# Substitutions in a minibinder against the thioesterase YigI

A phenylalanine on one of its helices is the most distinctive residue of the site examined here on the medium/long-chain acyl-CoA thioesterase YigI. Around it lie helical leucines, a strand rich in aromatic residues and several polar loops. All structures and binding outcomes below are computational estimates, and none has been measured.

Target sequence: MDQKTLEHLPPIHHHLGGHNIYWNDKNTELTIHYTALESFTNPRGTVEGGMICAMLDDVMGLFAFLANDSKPATTINLTMDFLRPCAVGEVLTKCRFIKQGKTVLNLESEAWQNNKMIARSTANFLVLD

Starting binder, 63 residues: SPRELSGKELARMMRERLTKRAKRLLRKDPDNAKGKAILAKLNGLGDDEESNATVVSMAQPYI

Structure prediction before any mutation:
């Protein structure tokens, strides 16, 4: 019974619809699923790009904490490529290092829906000691 | 093959990370209040669901 424990993840993770977290065998890639809500849509009826950006920042933030020797890190910058419209419903995200530096972590992440990549991001995080 | 991180496994990983952070703080300054508080609280926790929830809550500021 892990529900109570998972409820203590940051409120923004839950607000974004985050659920079901997976770690690959080598601990080099974190996966988080999100359920995008109708309230996330723009007037065109697609999920607002900023909400997808927030999902990718969320998976990268958790990945950075888990994968970088317990050092907190904060976003310096984040670049988004929006490749396809995102519908209401399930969004799968993945995150990995491009380069794990001592001071700067270079991360990449991607969002998928219906087996198609809908967005990708690269980001730099500043390691805070 | 990917494995789902249960709340128990996530808490275990976070406890390990919090412990390392506290030890790093105390190595730099043995009187560091944050480092002492982290270890004191973790030492009072077991591995039951309530304790695991507390560990995850403790980790929030660092995510």
């Amino acid at each position: 019974m892990d529900q109570k424990t998972l409820e203590h993840l940051p409120p923004i993770h839950h607000h974004l619809g985050g659920h079901n977290i997976y770690w690959n065998d080598k601990n080099t890639e974190l996966t988080i699923h999100y359920t995008a809500l109708e309230s996330f849509t723009n007037p065109r009826g697609t999920v607002e790009g900023g909400m997808i950006c927030a999902m990718l920042d969320d998976v990268m933030g958790l990945f950075a904490f888990l994968a970088n020797d317990s050092k907190p890190a904060t976003t310096i910058n984040l670049t988004m490529d929006f490749l396809r419209p995102c519908a209401v419903g399930e969004v799968l995200t993945k995150c990995r290092f491009i380069k794990q530096g001592k001071t700067v972590l270079n991360l990449e992440s991607e969002a998928w829906q219906n087996n198609k990549m809908i967005a990708r991001s690269t980001a730099n995080f500043l390691v805070l000691d | 093959s990917p494995r789902e991180l249960s709340g128990k496994e996530l808490a275990r990983m976070m406890r390990e990370r919090l412990t390392k952070r506290a030890k790093r703080l105390l190595r730099k300054d043995p009187d560091n209040a944050k480092g002492k508080a982290i270890l004191a609280k973790l030492n009072g926790l077991g591995d039951d669901e309530e304790s695991n929830a507390t560990v995850v809550s403790m980790a929030q500021p660092y995510i």

The binder's opening loop runs along the target strand from Asn20 to Trp23. Its first and third helices flank the target's Phe65, and the third also lies against the target's N-terminal helix. Each design is made from, and compared with, the best so far, called the baseline.

## 1. Arg21 to Gln

Changing the binder's Arg21 to Gln leaves the modelled interface about as good as before. Arginine, on the first helix, rests against the target's Pro72, whereas the shorter glutamine finds no steady partner. Contacts gained elsewhere, including a salt bridge from binder Arg17 to target Asp129, may offset this and other losses. The baseline stands.

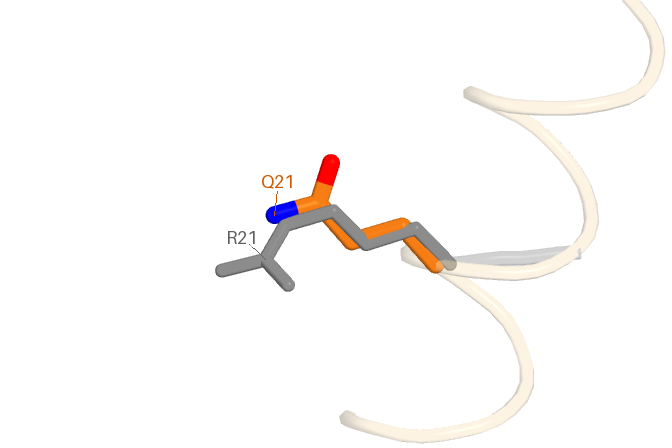
Arg21 to Gln, with the old binder overlaid on the new pose and no target residue near enough to draw; close-ups show old side chains in gray, new ones in orange and target residues in blue. In every panel, a dashed line is a polar contact in that particular model; only those that persist from model to model count as bonds in the text.

## 2. Lys8 to Ile, Arg17 to Lys, Val56 to Glu

Together, Lys8 to Ile, Arg17 to Lys and Val56 to Glu are predicted to be severely damaging, and no reliable pose emerges. In the baseline, Lys8's backbone bonds to target Asp2, Arg17 lies over Phe65, Leu66 and Ser70, and Val56 sits against Thr5, His8 and Leu9. Burying a charge at position 56 is a plausible cause, though untested alone.

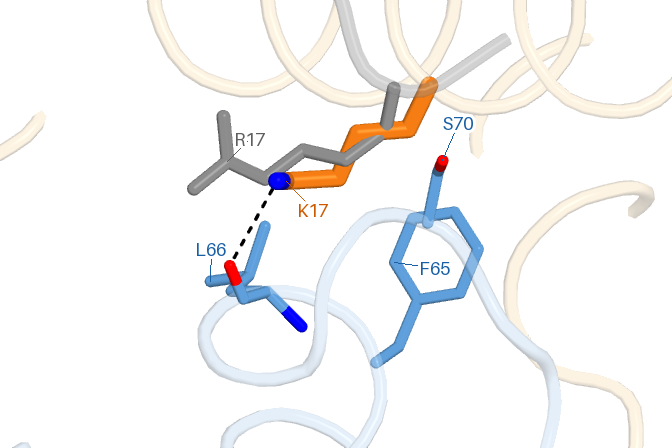
Arg17 to Lys, with target Phe65, Leu66 and Ser70.

## 3. Ser57 to Glu

No appreciable change in affinity is expected from Ser57 to Glu. Both side chains touch the target's His8 from the third helix, suggesting an edge position with room for a longer, charged group. Serine stays in the baseline.

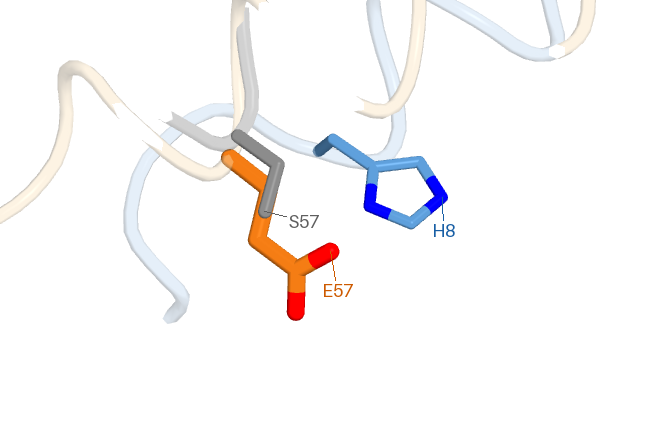
Ser57 to Glu beside target His8.

## 4. Lys28 to Thr

Replacing Lys28 with Thr is predicted to be tolerated, without benefit. Threonine cannot reproduce lysine's salt bridge to the target's Asp129, so this pairing probably contributes little, as is common for charges exposed to water. The substitution is not kept.

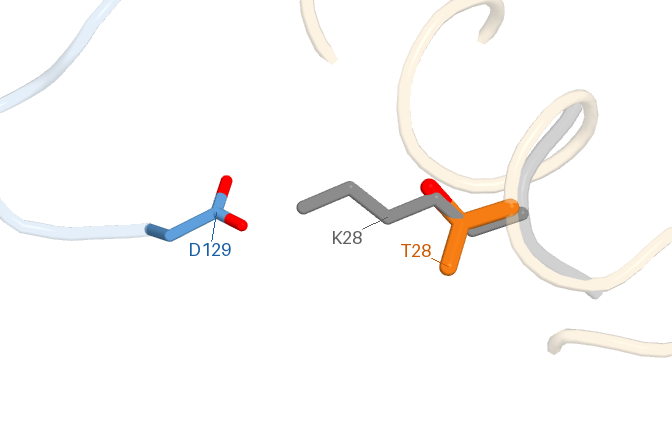
Lys28 to Thr, with target Asp129.

## 5. Glu4 to Asp, Leu5 to Val, Glu50 to Lys

With Glu4 to Asp, Leu5 to Val and Glu50 to Lys, the modelled interface deteriorates. The shorter Asp4 loses glutamate's hydrogen bond to target Asn20 and only grazes Tyr22. Val5 keeps the backbone pairing with Ile21, and neither residue at position 50 makes steady contact. Lost reach at position 4 may be responsible, but the substitutions cannot be separated, and all are discarded.

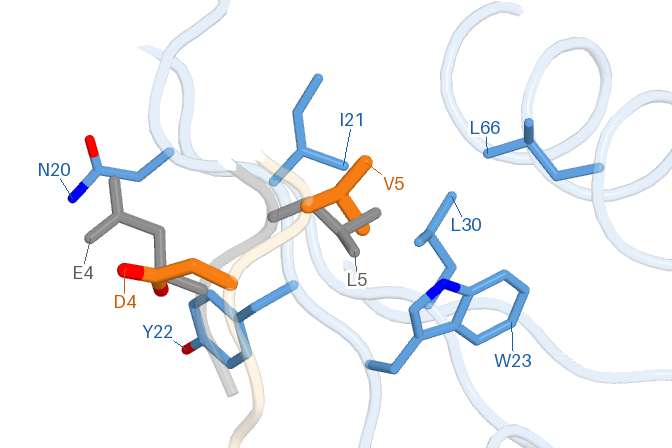
Leu5 to Val and Glu4 to Asp, with target Asn20, Ile21, Tyr22 and Trp23.

## 6. Glu50 to Gln

On its own, Glu50 to Gln is expected to enhance affinity. Glutamate has no stable partner at this third-helix position, and glutamine only brushes the target's Lys4. So faint a contact hardly explains the gain, although removing a charge beside the binder's Glu49 might help. This design becomes the baseline.

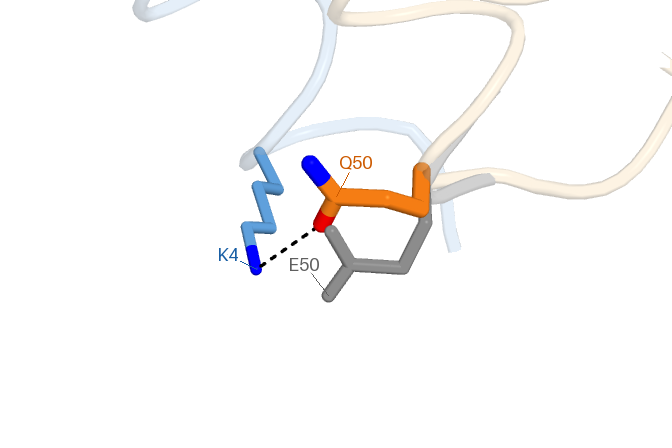
Glu50 to Gln near target Lys4.

## 7. Lys28 to Phe, Gln50 to Asn, Tyr62 to Gln

The modelled interface deteriorates sharply under Lys28 to Phe, Gln50 to Asn and Tyr62 to Gln, leaving the binder without a credible placement. Lys28 and Gln50 make only marginal contacts in the baseline, while Tyr62 packs against the target's Phe65 and Pro72. Losing that ring is the likeliest explanation, though it is not isolated. None is retained.

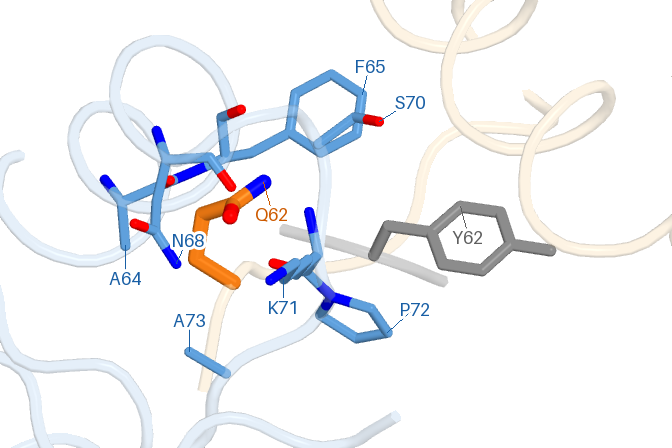
Tyr62 to Gln, overlaid on the earlier pose, with target Phe65, Lys71 and Pro72.

## 8. Arg17 to Lys, Arg24 to Tyr, Gln60 to His

Combining Arg17 to Lys, Arg24 to Tyr and Gln60 to His is predicted to be advantageous. Lys17 still covers target Phe65 and Leu66 and bonds to the backbone of Leu66, now adding that of Asn68; exposed carbonyls suit its amino group. Tyr24 stays against Lys71 and trades arginine's salt bridge to Asp129 for packing and a hydrogen bond. His60 preserves glutamine's bond to the His8 backbone and its contact with Pro10. The credit is shared, and all three enter the baseline.

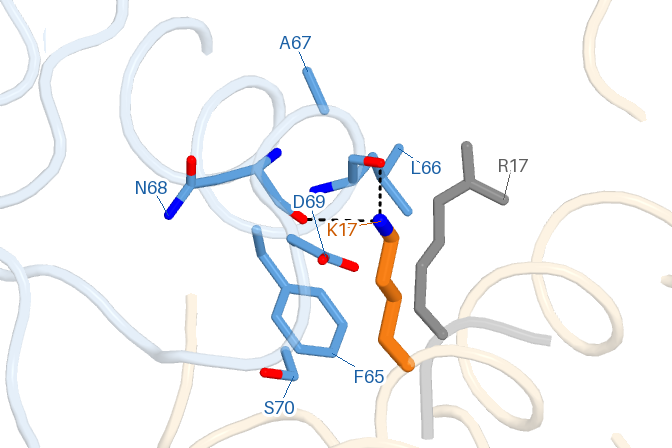
Arg17 to Lys, with target Phe65, Leu66, Asn68 and Ser70.

## 9. Ser1 to His

Ser1 to His is expected to reduce affinity. The binder's first residue bonds to target Asp25 through its backbone either way, so local contacts do not explain the result. Farther off, Tyr24 and Lys28 lose their polar links to target Asp129, perhaps reflecting a small shift in pose. Serine remains.

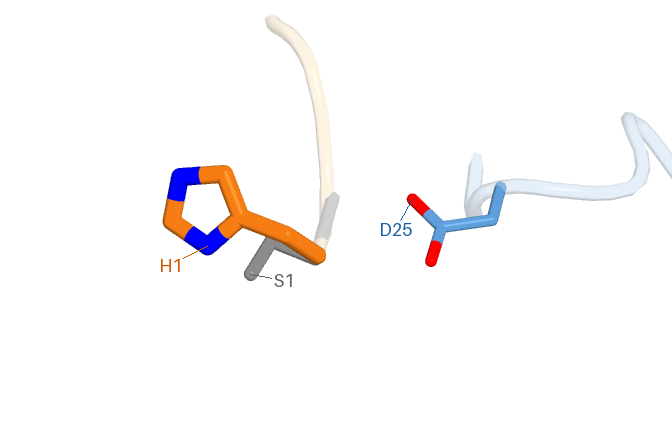
Ser1 to His beside target Asp25.

## 10. His60 to Phe

When His60 becomes Phe, the modelled interface deteriorates. Phenylalanine touches the target's Pro10 and Pro11 but cannot form the hydrogen bond to the His8 backbone that both histidine and glutamine supply. That bond appears to be worth more than extra nonpolar contact, and histidine is kept.

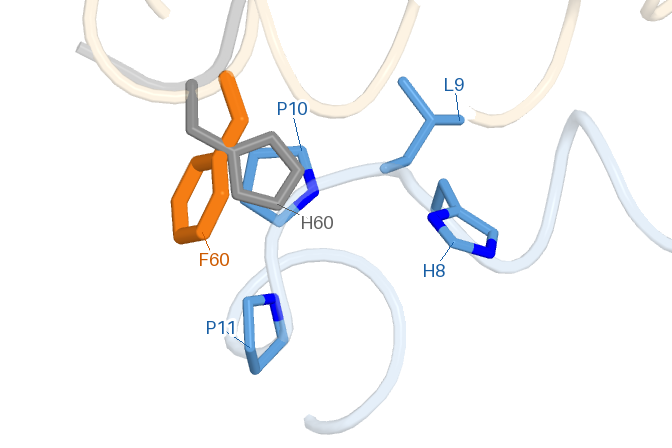
His60 to Phe, with target His8, Pro10 and Pro11.

## 11. Ala11 to Arg

Substituting Arg for Ala11 is predicted to be highly damaging, with no trustworthy pose. Alanine, on the first helix, only just reaches the target's Thr5. Its small size may be what matters, since a long, charged side chain could crowd the helices that meet here. The baseline is unchanged.

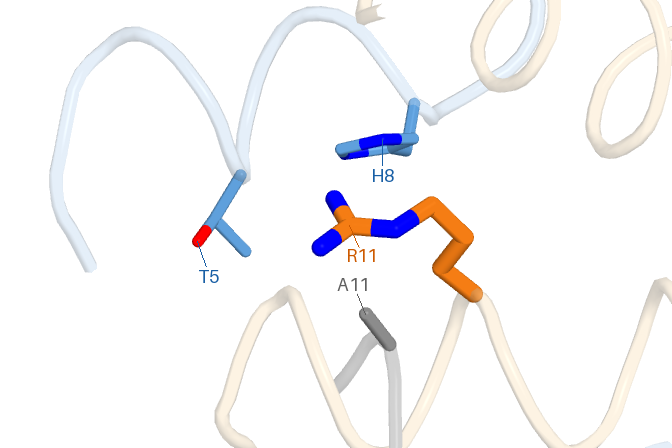
Ala11 to Arg near target Thr5 and His8.

## 12. Arg3 to Ser

A reduction in affinity is expected for Arg3 to Ser. The backbone pairing with target Trp23 survives, but serine neither lies along the indole ring nor reaches Asn27, and binder Pro2 loses contact with Tyr22. The loop evidently benefits from side-chain support, so arginine stays.

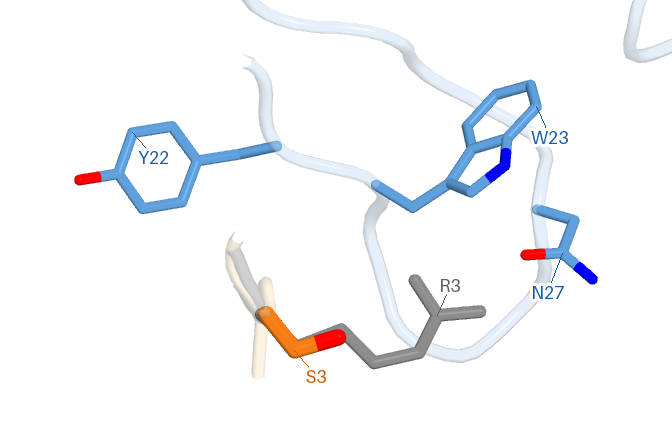
Arg3 to Ser, with target Tyr22, Trp23 and Asn27.

## 13. Ser6 to Asp, Leu10 to Val, Ile63 to Leu

Ser6 to Asp, Leu10 to Val and Ile63 to Leu are jointly expected to reduce affinity greatly, and the complex cannot be modelled with confidence. In the baseline, Ser6 lies near target Asp2, Leu10 meets Leu9 and Leu66, and Ile63 fits among Pro10, Leu62 and Phe65. Charge repulsion or poorer hydrophobic fit could each contribute. The design is set aside.

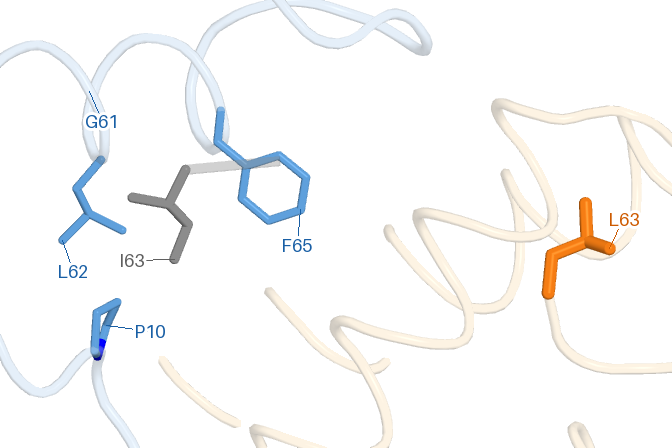
Ile63 to Leu, overlaid on the earlier pose, with target Pro10, Gly61, Leu62 and Phe65.

## 14. Glu4 to Met, Leu5 to Phe, Glu49 to Met

Introducing Glu4 to Met, Leu5 to Phe and Glu49 to Met makes the modelled interface deteriorate markedly. The methionines retain some packing but give up hydrogen bonds to target Asn20, Lys4 and Thr5. Phe5 extends to Tyr22 and Leu30, while binder Ser1 and Arg3 lose their backbone bonds to Asp25 and Trp23. Added nonpolar surface apparently fails to repay these losses, and the baseline holds.

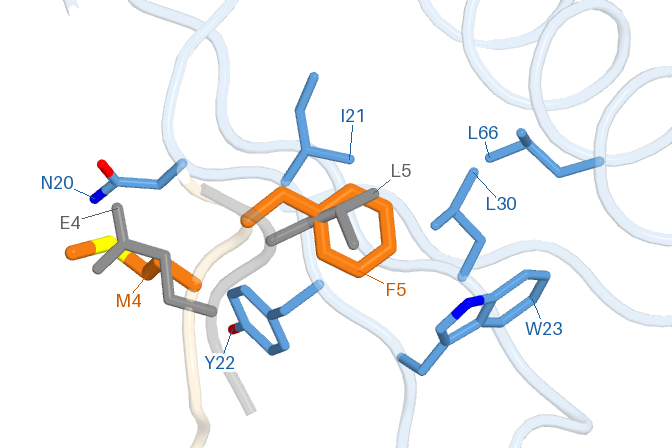
Leu5 to Phe and Glu4 to Met, with target Asn20, Ile21, Trp23 and Leu30.

## 15. Leu10 to Lys, Ala11 to His, Lys17 to Tyr

Heavy damage is predicted for Leu10 to Lys, Ala11 to His and Lys17 to Tyr, which yield no dependable pose. These first-helix substitutions would put a charge against target Leu9 and Leu66, add bulk near Thr5, and remove the amino group that bonds to the Leu66 and Asn68 backbone. Any could be responsible; none is carried forward.

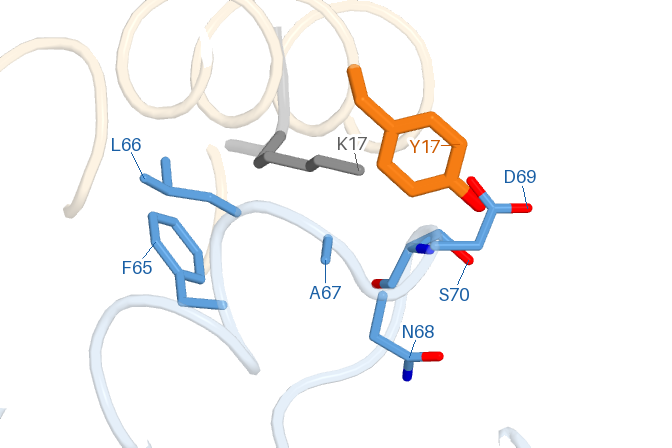
Lys17 to Tyr, overlaid on the earlier pose, with target Phe65, Leu66 and Asn68.

## 16. Val56 to Thr

Val56 to Thr is expected to reduce affinity drastically, and the binder's position becomes uncertain. Valine packs against the target's His8 and Leu9. Threonine has nearly the same shape, so burial of its hydroxyl is the probable cost, consistent with the result for the design containing Glu56. Valine is retained.

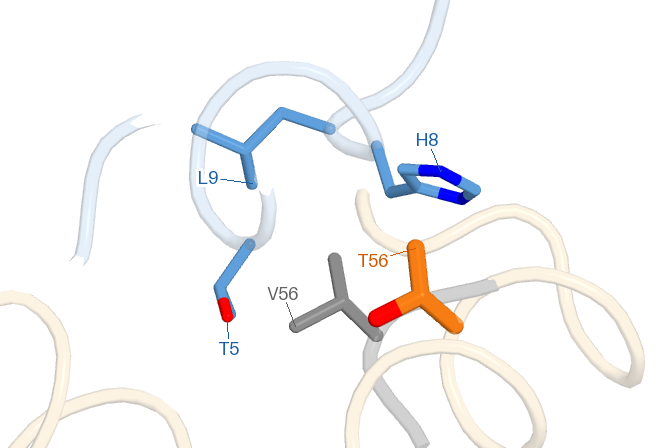
Val56 to Thr, overlaid on the earlier pose, with target Thr5, His8 and Leu9.

## 17. Arg21 to Tyr

The modelled interface improves with Arg21 to Tyr. Tyrosine keeps the contact with target Pro72, although arginine's bond to the Asp129 backbone disappears and binder Ile63 loses touch with Phe65. Aromatic rings pack well on proline, which may explain a gain that glutamine did not offer. Tyr21 joins the baseline.

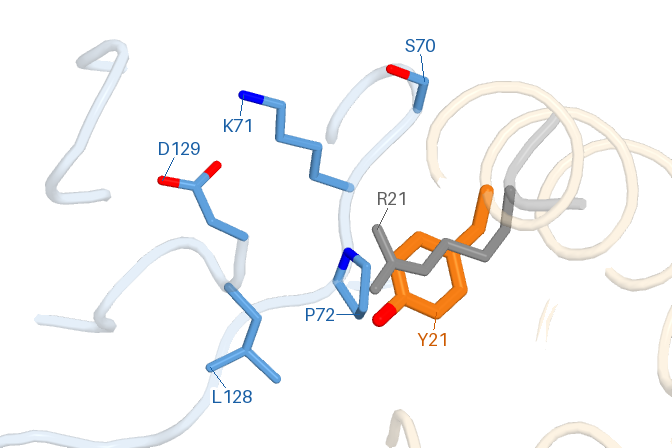
Arg21 to Tyr, with target Lys71, Pro72 and Asp129.

## 18. Glu49 to Asp

Shortening Glu49 to Asp is predicted to be damaging. Glutamate, on the third helix, packs against target Met1 and Lys4 and forms hydrogen bonds with Lys4 and Thr5; aspartate keeps only the Met1 contact. The distant salt bridge from binder Lys20 to target Asp69 also goes. With charge conserved, reach seems decisive, and glutamate stays.

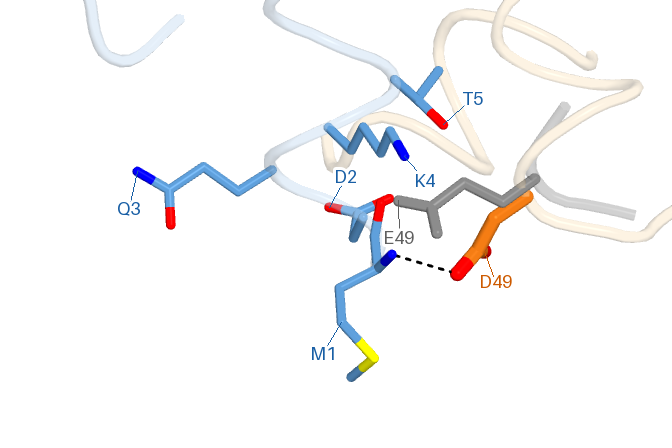
Glu49 to Asp, with target Met1, Lys4 and Thr5.

## 19. Gly7 to Gln

For Gly7 to Gln, the modelled interface deteriorates profoundly and no convincing pose remains. Glycine begins the first helix and bonds through its backbone to the target's Asp2. So close an approach probably leaves no room for a side chain, and the substitution is rejected.

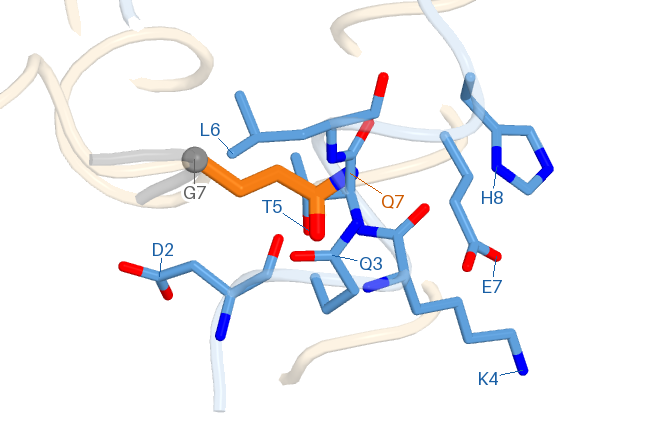
Gly7 to Gln, overlaid on the earlier pose, with target Asp2, Thr5 and Leu6.

## What the predictions favor

Design 17 is the best overall, with a confidently modelled interface and far better predicted binding than the starting binder. It carries Arg17 to Lys, Arg21 to Tyr, Arg24 to Tyr, Glu50 to Gln and Gln60 to His.

Final binder: SPRELSGKELARMMREKLTKYAKYLLRKDPDNAKGKAILAKLNGLGDDEQSNATVVSMAHPYI

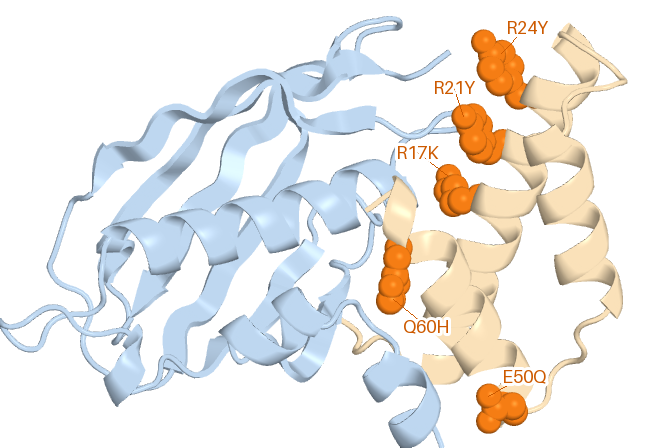
The final complex, with the target in pale blue, the binder in pale orange and side chains that differ from the start as orange spheres.

The predictions favor a binder with a close-fitting nonpolar center. Its Leu10, Met14, Val56, Tyr62 and Ile63 cover the target's Leu9, Leu62, Phe65 and Leu66, although only Val56 is tested alone. Gly7 and Ala11 appear to need to stay small. Toward the edge, Tyr21 suits target Pro72, Gln50 bonds to Lys4 in the final model, and Lys17, Tyr24 and His60 are favored as a set.

Polar anchors need reach and hydrogen-bonding groups: Arg3 and Glu4 along the target strand, Glu49 at the target's N-terminus, and a donor at position 60 for the His8 backbone. Binder positions 28 and 57 seem more permissive. The models argue against polarity at position 56, bulk at 7 or 11, histidine at 1, and shortening the anchors or exchanging them for hydrophobic residues.